# Minibinder variants against BLOC-1 subunit 7

The target was biogenesis of lysosome-related organelles complex 1 (BLOC-1) subunit 7, from Pancrustacea.

Target sequence: MAQSESTATSIGEQTDDLVPPTRDVLVDGIMGMLKPCLDQLDDRVRQTRTSQSDLQLQLEGLQQQLTAVQHQTQCPLQLDLYIKKLQNAKRRVVVVNNILQTTQERLNKLHVQVTKETSRRRALLDPTVSSPSNSFLASADARNSALT

Starting binder: SELEDLKEDLEEAGEEVAKRALGDPDAEVEFDVEDGKYILTIDGEDYVVNLIIGENSVTLILSIKIDGKPIAQFTNTVPNFDFMAYWRRLRNQ

Backbone model:
Amino acid sequence: MAQSESTATSIGEQTDDLVPPTRDVLVDGIMGMLKPCLDQLDDRVRQTRTSQSDLQLQLEGLQQQLTAVQHQTQCPLQLDLYIKKLQNAKRRVVVVNNILQTTQERLNKLHVQVTKETSRRRALLDPTVSSPSNSFLASADARNSALT
Amino acid sequence: SELEDLKEDLEEAGEEVAKRALGDPDAEVEFDVEDGKYILTIDGEDYVVNLIIGENSVTLILSIKIDGKPIAQFTNTVPNFDFMAYWRRLRNQ
């Protein structure tokens, strides 16, 4: 019974304490605009990776046919040049796929970081039902009704 | 002046985004005025973020860097949005 401390906590919660610094509101807005960019990540990167896989299959098929013709006719000089060009094209596809994988990894890392920081800031700064991580978009949605 | 206040607020926000969201406290943060628009650039090791404040819209561009070069871009535009009116309201609260 001796440790009841109903301290007066409400006085420090007045308007001065409730107004977040302008910097923090702008940070939340910028992070809210980042999220749709991250949501575009999977669709665009996957479409490109699928297109590269299709190209690789076509190059492999063409190389097999040229090799078969070379064995059938012993026409070595011209076919060797085209086979080397196909090998070059296949190497370029591997390079592009490595770049796409790195891009995907960096976008996934950023997505985790933005989600984590948005949750942390909401726990520290949001005393009520304030807008989530899309403060700019919430304001724009109210004005964006003119588009329809 | 109002422009210097805007620059200070945006650069402070950009530094915080770089540090906490991008994980890059050493990113270069710069505010520029070009062609009647305000542009905040956060130029880090793995990412570039451009916030372009137009008269009636705000655009964010996220670029992914590989080997120091921007390789892929993703864009989000909020149309019909008066950023300056929004920012002035924030400052007067």

All structures and effects here were computed rather than measured, with each outcome resting on how a modelled interface was rated.

## E12W and Q93T

E12W with Q93T left predicted binding unchanged, so the starting binder remained the current lead. On the binder's first helix, W12 kept the glutamate's contact with target R23 and also reached V27. Position 93 lost its faint touch on target V19, and the pose shifted without a net benefit.

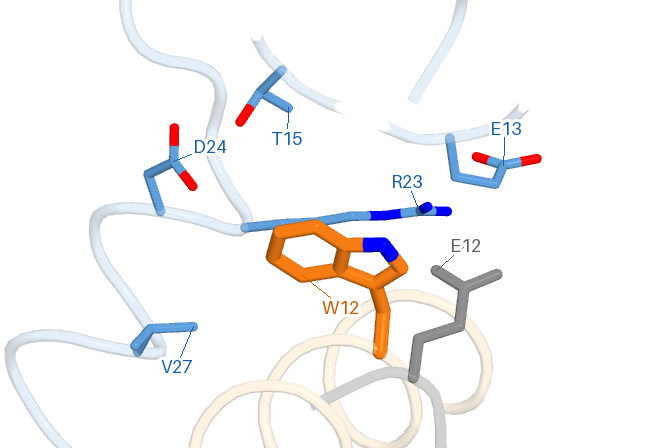
E12W near target R23, D24 and V27, with the old side chain gray, the new one orange and target residues blue. The close-ups each come from a single predicted structure, whose polar contacts are dashed; the discussion ignores those that don't recur across predictions.

## R20D, I64Q and I71Y

Predicted binding was reduced by R20D, I64Q and I71Y together. Binder I64, on strand 4, had rested against target T103, R106 and L107, whereas the polar glutamine met only L41. Position 20 lost target E117, and position 71 moved from target I99 to L100. Poorer hydrophobic packing at 64 was one plausible cause.

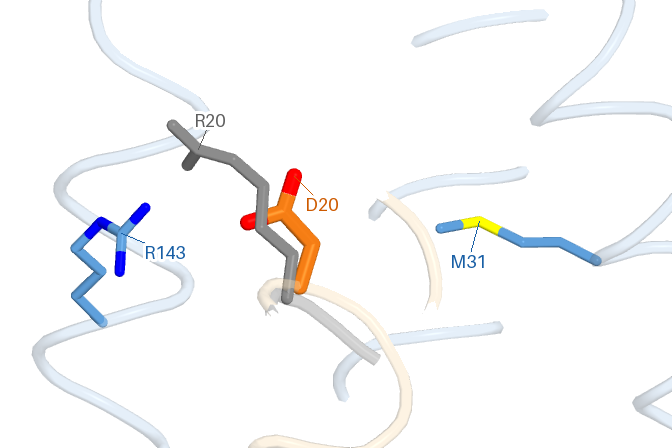
R20D with target M31 and R143, the old binder laid onto the new pose.

## I66Y and P79Q

The I66Y and P79Q mutant showed no change in predicted binding. The tyrosine on strand 4 held target I99 but not T102, and binder K65 lost its backbone hydrogen bond to target R106. Binder P79 had only grazed target N144, so the glutamine had little to lose.

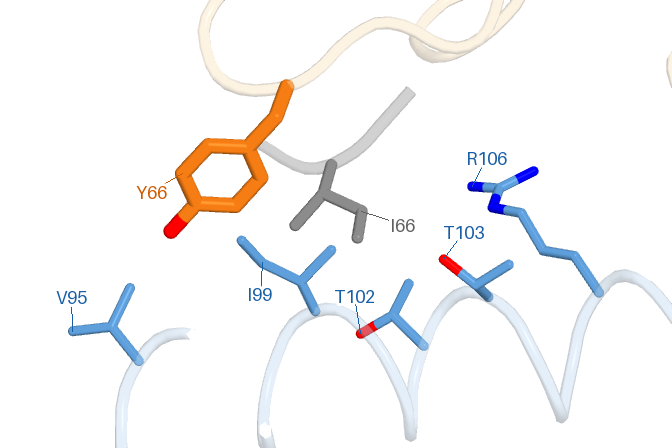
I66Y beside target I99, T102, T103 and R106.

## E12I, A21K and D46P

Combining E12I, A21K and D46P kept predicted binding about level. Binder K21 formed a salt bridge with target E117 but came near the like-charged R120. Proline at loop position 46 removed a salt bridge to target R106, while binder I12 still met target R23. The gains and losses may have cancelled.

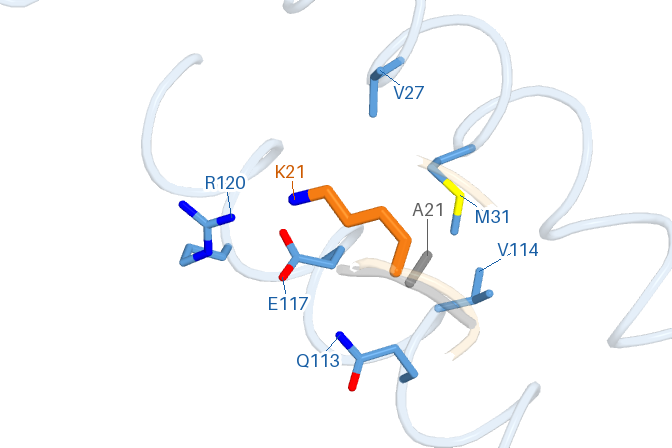
A21K among target V27, M31, E117 and R120.

## L62F and A72T

With L62F and A72T, predicted binding was unchanged. On strand 4, phenylalanine kept the leucine's contacts with target L34, C37 and L38 and traded L110 for L41, suggesting that this hydrophobic patch could accept a single ring. Binder position 72 stayed marginal to the interface.

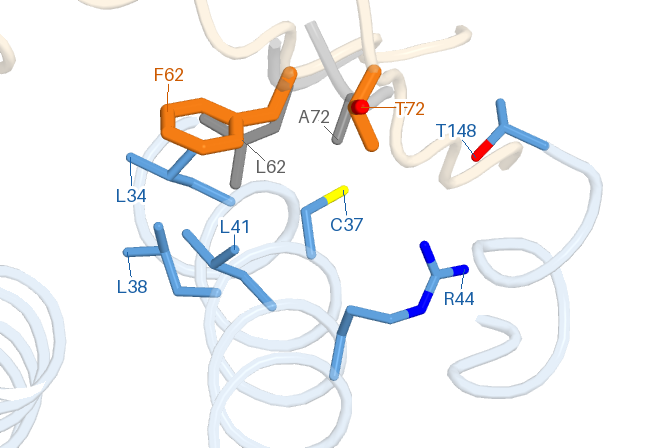
L62F and A72T with target L34, C37, L38, L41 and R44, the old binder laid onto the new pose.

## I64Y, T75Y and N76W

I64Y, T75Y and N76W greatly reduced predicted binding, and the mutant could not be placed reliably on the target. Binder I64 had packed against target T103, R106 and L107, and binder N76 had hydrogen-bonded to the backbone of target M33. Three large aromatics may have crowded the face of the sheet.

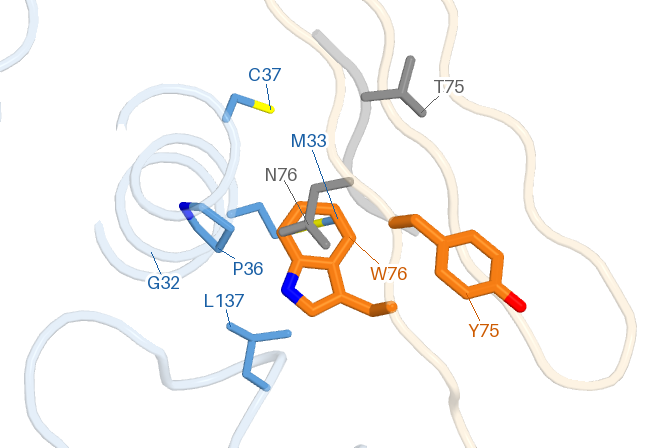
N76W and T75Y near target M33, P36 and C37, the mutant laid onto the earlier design's pose.

## L22P and F74D

L22P and F74D greatly improved predicted binding, and this mutant became the current lead. On strand 5, aspartate kept the phenylalanine's contacts with target C37, Q40 and L41 and added a salt bridge to R44. Binder P22 met target L110 as the leucine had. Either the new charge pair or relief from a bulky ring could have helped, though the two edits were not separated.

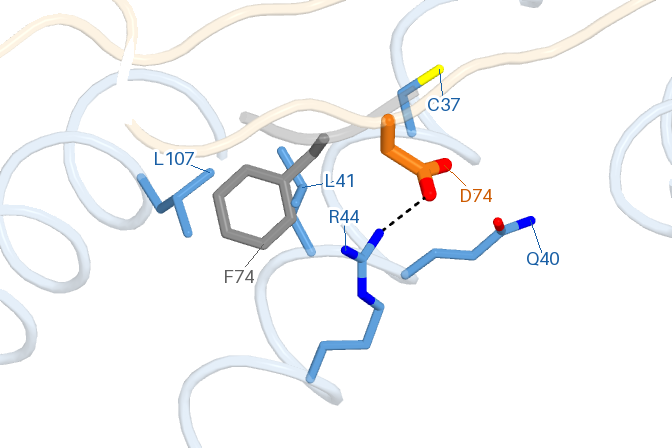
F74D beside target C37, Q40, L41 and R44.

## A13D and F83W

Predicted binding was sharply reduced with A13D and F83W, and no dependable pose emerged. Binder A13 and F83, on separate helices, had both touched target L26, with F83 also against target F136. Burying a charge or enlarging the ring could have disrupted this nonpolar cluster.

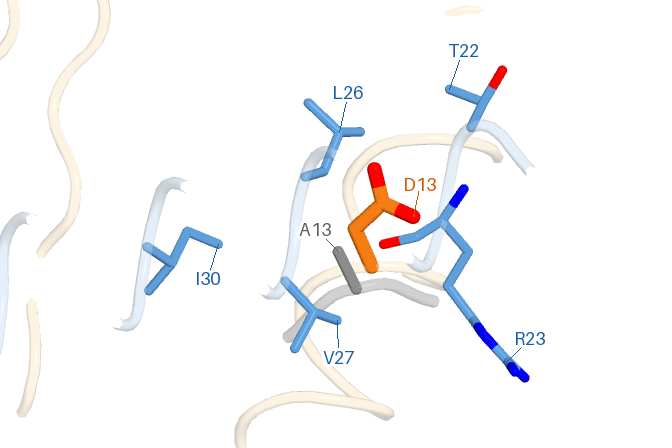
A13D near target R23, L26, V27 and I30, the mutant laid onto the earlier design's pose.

## A13R, I66L and A72G

The mutant carrying A13R, I66L and A72G had much reduced predicted binding. Its placement was uncertain, leaving only the old contacts as a guide. Arginine may not have fitted where alanine met target L26. Alternatively, leucine may have disturbed packing on target I99 and T102, or the flexible glycine may have loosened strand 5.

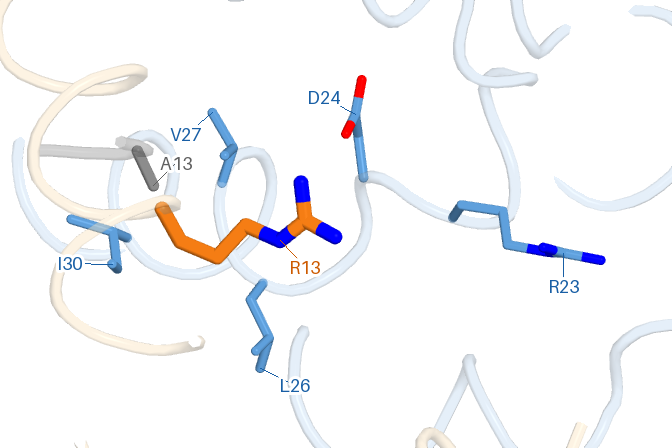
A13R with target R23, L26, V27 and I30.

## Q73L, N76K and T77K

Three edits on strand 5, Q73L, N76K and T77K, strongly reduced predicted binding and left the pose unresolved. The backbone of binder Q73 had bonded to target R44, while binder T77 had no stable partner. A long, charged lysine was perhaps a poor substitute for binder N76 against the backbone of target M33.

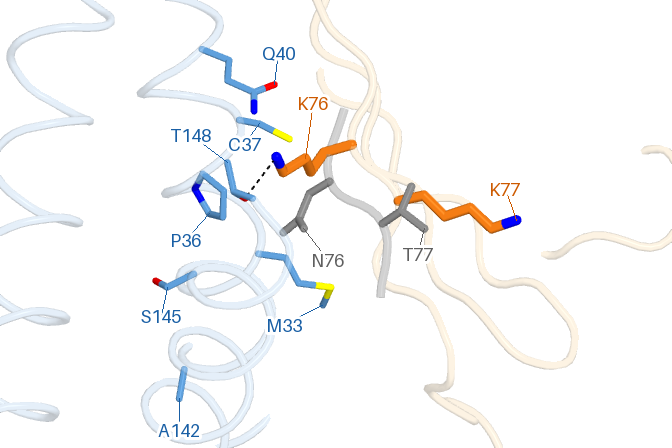
N76K and T77K near target M33, P36, C37 and Q40.

## R20Y and L60W

After R20Y and L60W, predicted binding was greatly reduced. Tyrosine gave up the arginine's salt bridge to target D24. On strand 4, tryptophan met target I30 and M33 where leucine had met M33 and L34. Nearby, binder V58 lost target M33 and binder L62 lost target L34, suggesting that the large ring displaced its neighbours.

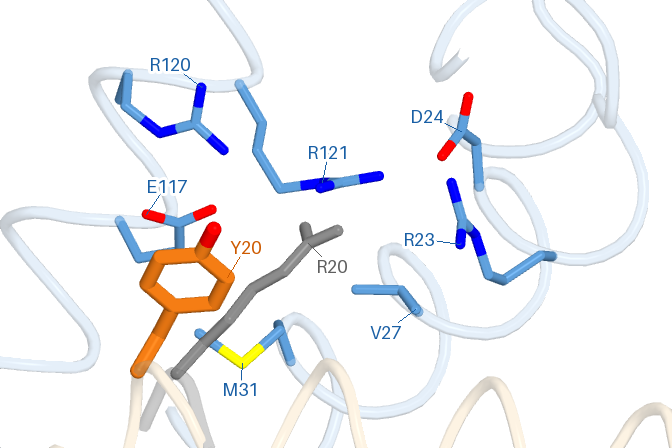
R20Y among target R23, D24, M31 and E117.

## R20K, A72E and D74T

Together, R20K, A72E and D74T reduced predicted binding. Threonine gained a hydrogen bond to the backbone of target C37 but lost Q40 and the salt bridge to R44. The salt bridge from position 20 switched from target D24 to E117, and binder E72 placed a charge at the edge of target L41. Any of these could have contributed.

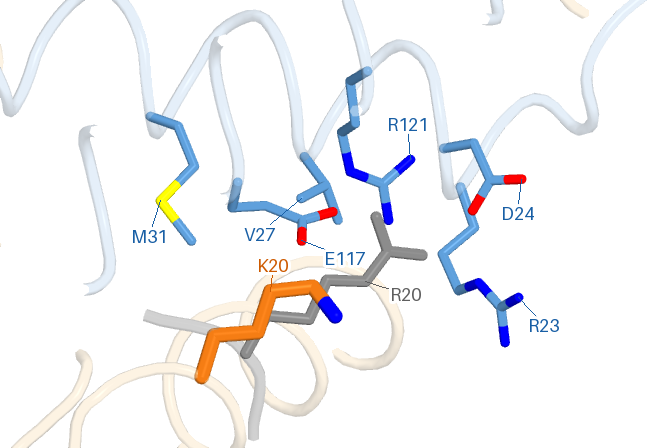
R20K with target D24, E117 and R121.

## P22L, D74A and T75S

Predicted binding improved with P22L, D74A and T75S, making this mutant the current lead. Alanine retained target C37, Q40 and L41 without the R44 salt bridge, suggesting that the earlier gain owed more to removing phenylalanine than to adding charge. The backbone of binder S75 formed a hydrogen bond with target Q40, and the restored L22 still lay against target L110.

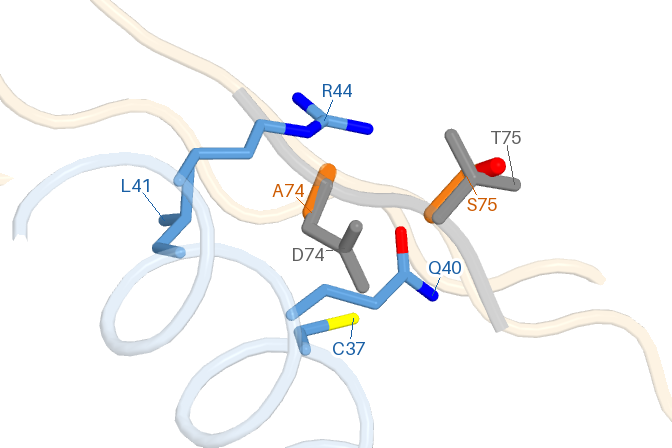
D74A and T75S beside target C37, Q40, L41 and R44.

## A21M, I64L and N80Y

The combination of A21M, I64L and N80Y reduced predicted binding. In a shifted pose, methionine reached beyond target M31 to E117 and R121. However, binder L64 lost target T103 and R106, and loop position 80 lost its backbone hydrogen bond to target R143. These losses may have outweighed the added reach.

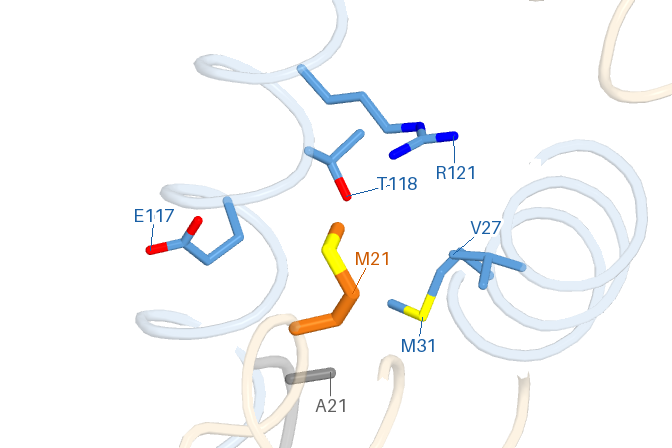
A21M with target M31, E117 and R121, the old binder laid onto the new pose.

## R20A, Y47F and N76S

Predicted binding held steady with R20A, Y47F and N76S. The small, polar serine preserved the hydrogen bond to the backbone of target M33 and the contact with P36. On strand 3, binder F47 lost its hold on target R106 but kept L110. Alanine at 20 removed a positive charge near target R120 and R121, possibly compensating.

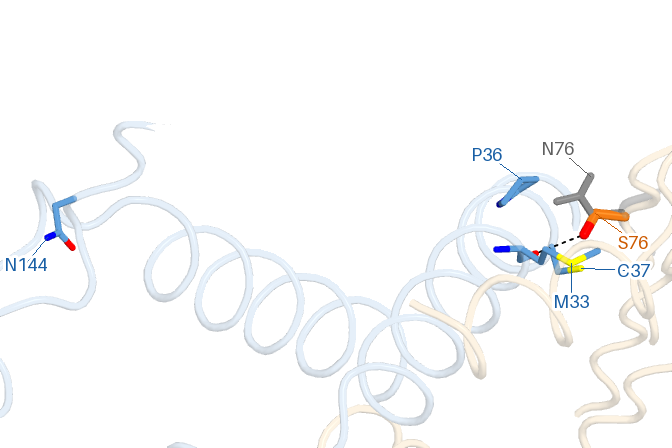
N76S near target M33, P36 and C37.

## P79K and R91L

P79K and R91L made no appreciable difference to predicted binding. Both binder positions were peripheral: lysine lost the proline's glancing contact with target R143, and leucine only brushed target T22, as the arginine had.

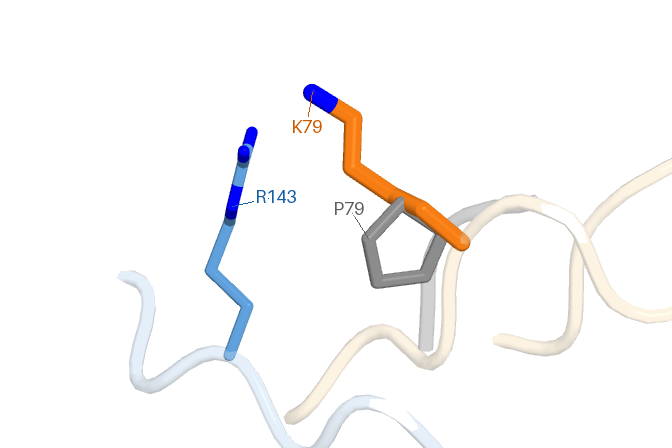
P79K with target R143.

## L62W, Q73A and V78F

For the L62W, Q73A and V78F mutant, predicted binding was greatly reduced. Binder W62 lost target C37 and binder F78 lost target A140, while binder A73 kept the backbone bond to target R44. Binder Y47 and I64 also lost packing on target L110 and R106, respectively, consistent with added bulk prying the surfaces apart.

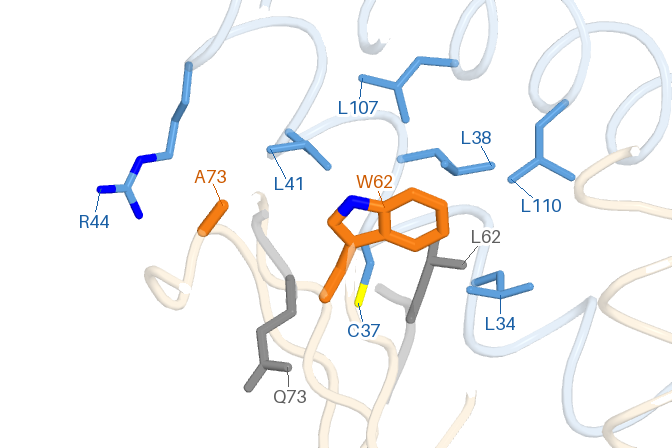
L62W and Q73A among target L34, C37, L38, L41, R44 and L110.

## R20D, Y47F and A74S

R20D, Y47F and A74S left predicted binding essentially unchanged and were not carried forward. Serine kept the alanine's contacts and hydrogen-bonded to the backbone of target C37. Binder F47 still packed against target R106 and L110 without its hydroxyl, and binder D20 was tolerated beside the like-charged target E117.

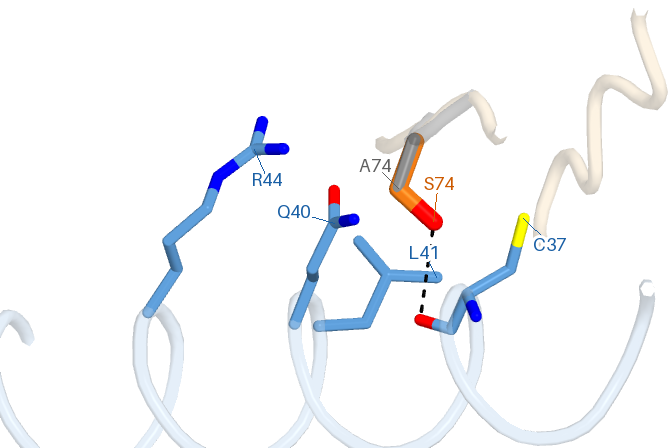
A74S beside target C37, Q40, L41 and R44.

## Final design: F74A and T75S

The best design was the P22L, D74A and T75S mutant. Because position 22 had returned to leucine, it differed from the start only by F74A and T75S, with greatly improved predicted binding.

Final binder: SELEDLKEDLEEAGEEVAKRALGDPDAEVEFDVEDGKYILTIDGEDYVVNLIIGENSVTLILSIKIDGKPIAQASNTVPNFDFMAYWRRLRNQ

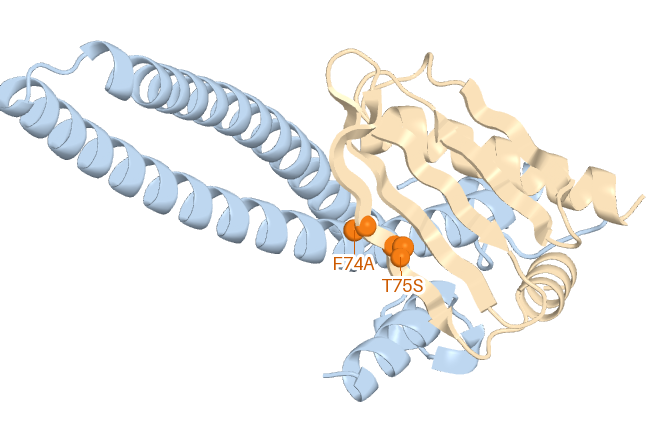
The whole final complex, with the target pale blue, the binder pale orange and the F74A and T75S side chains as orange spheres.

The predictions favored a sheet of medium-sized hydrophobic side chains, with binder L60, L62 and I64 covering target I30 to L41 and T103 to L110. Binder A13, V17 and F83 added nonpolar packing around target L26 and V27. Position 74 did best with a small residue, alanine or serine, facing target C37, Q40 and L41, alongside serine at binder position 75. Position 76 suited a compact hydrogen-bond donor, asparagine or serine, for the backbone of target M33. Positions 12 and 79 were permissive.

The predictions disfavored mutants with a charge at binder position 13, tryptophan at 60 or 62, a replacement for I64, or a long or bulky residue at 76, although each of these came with other edits. Overall, they favored keeping the hydrophobic packing and backbone hydrogen bonds intact while avoiding bulk at position 74.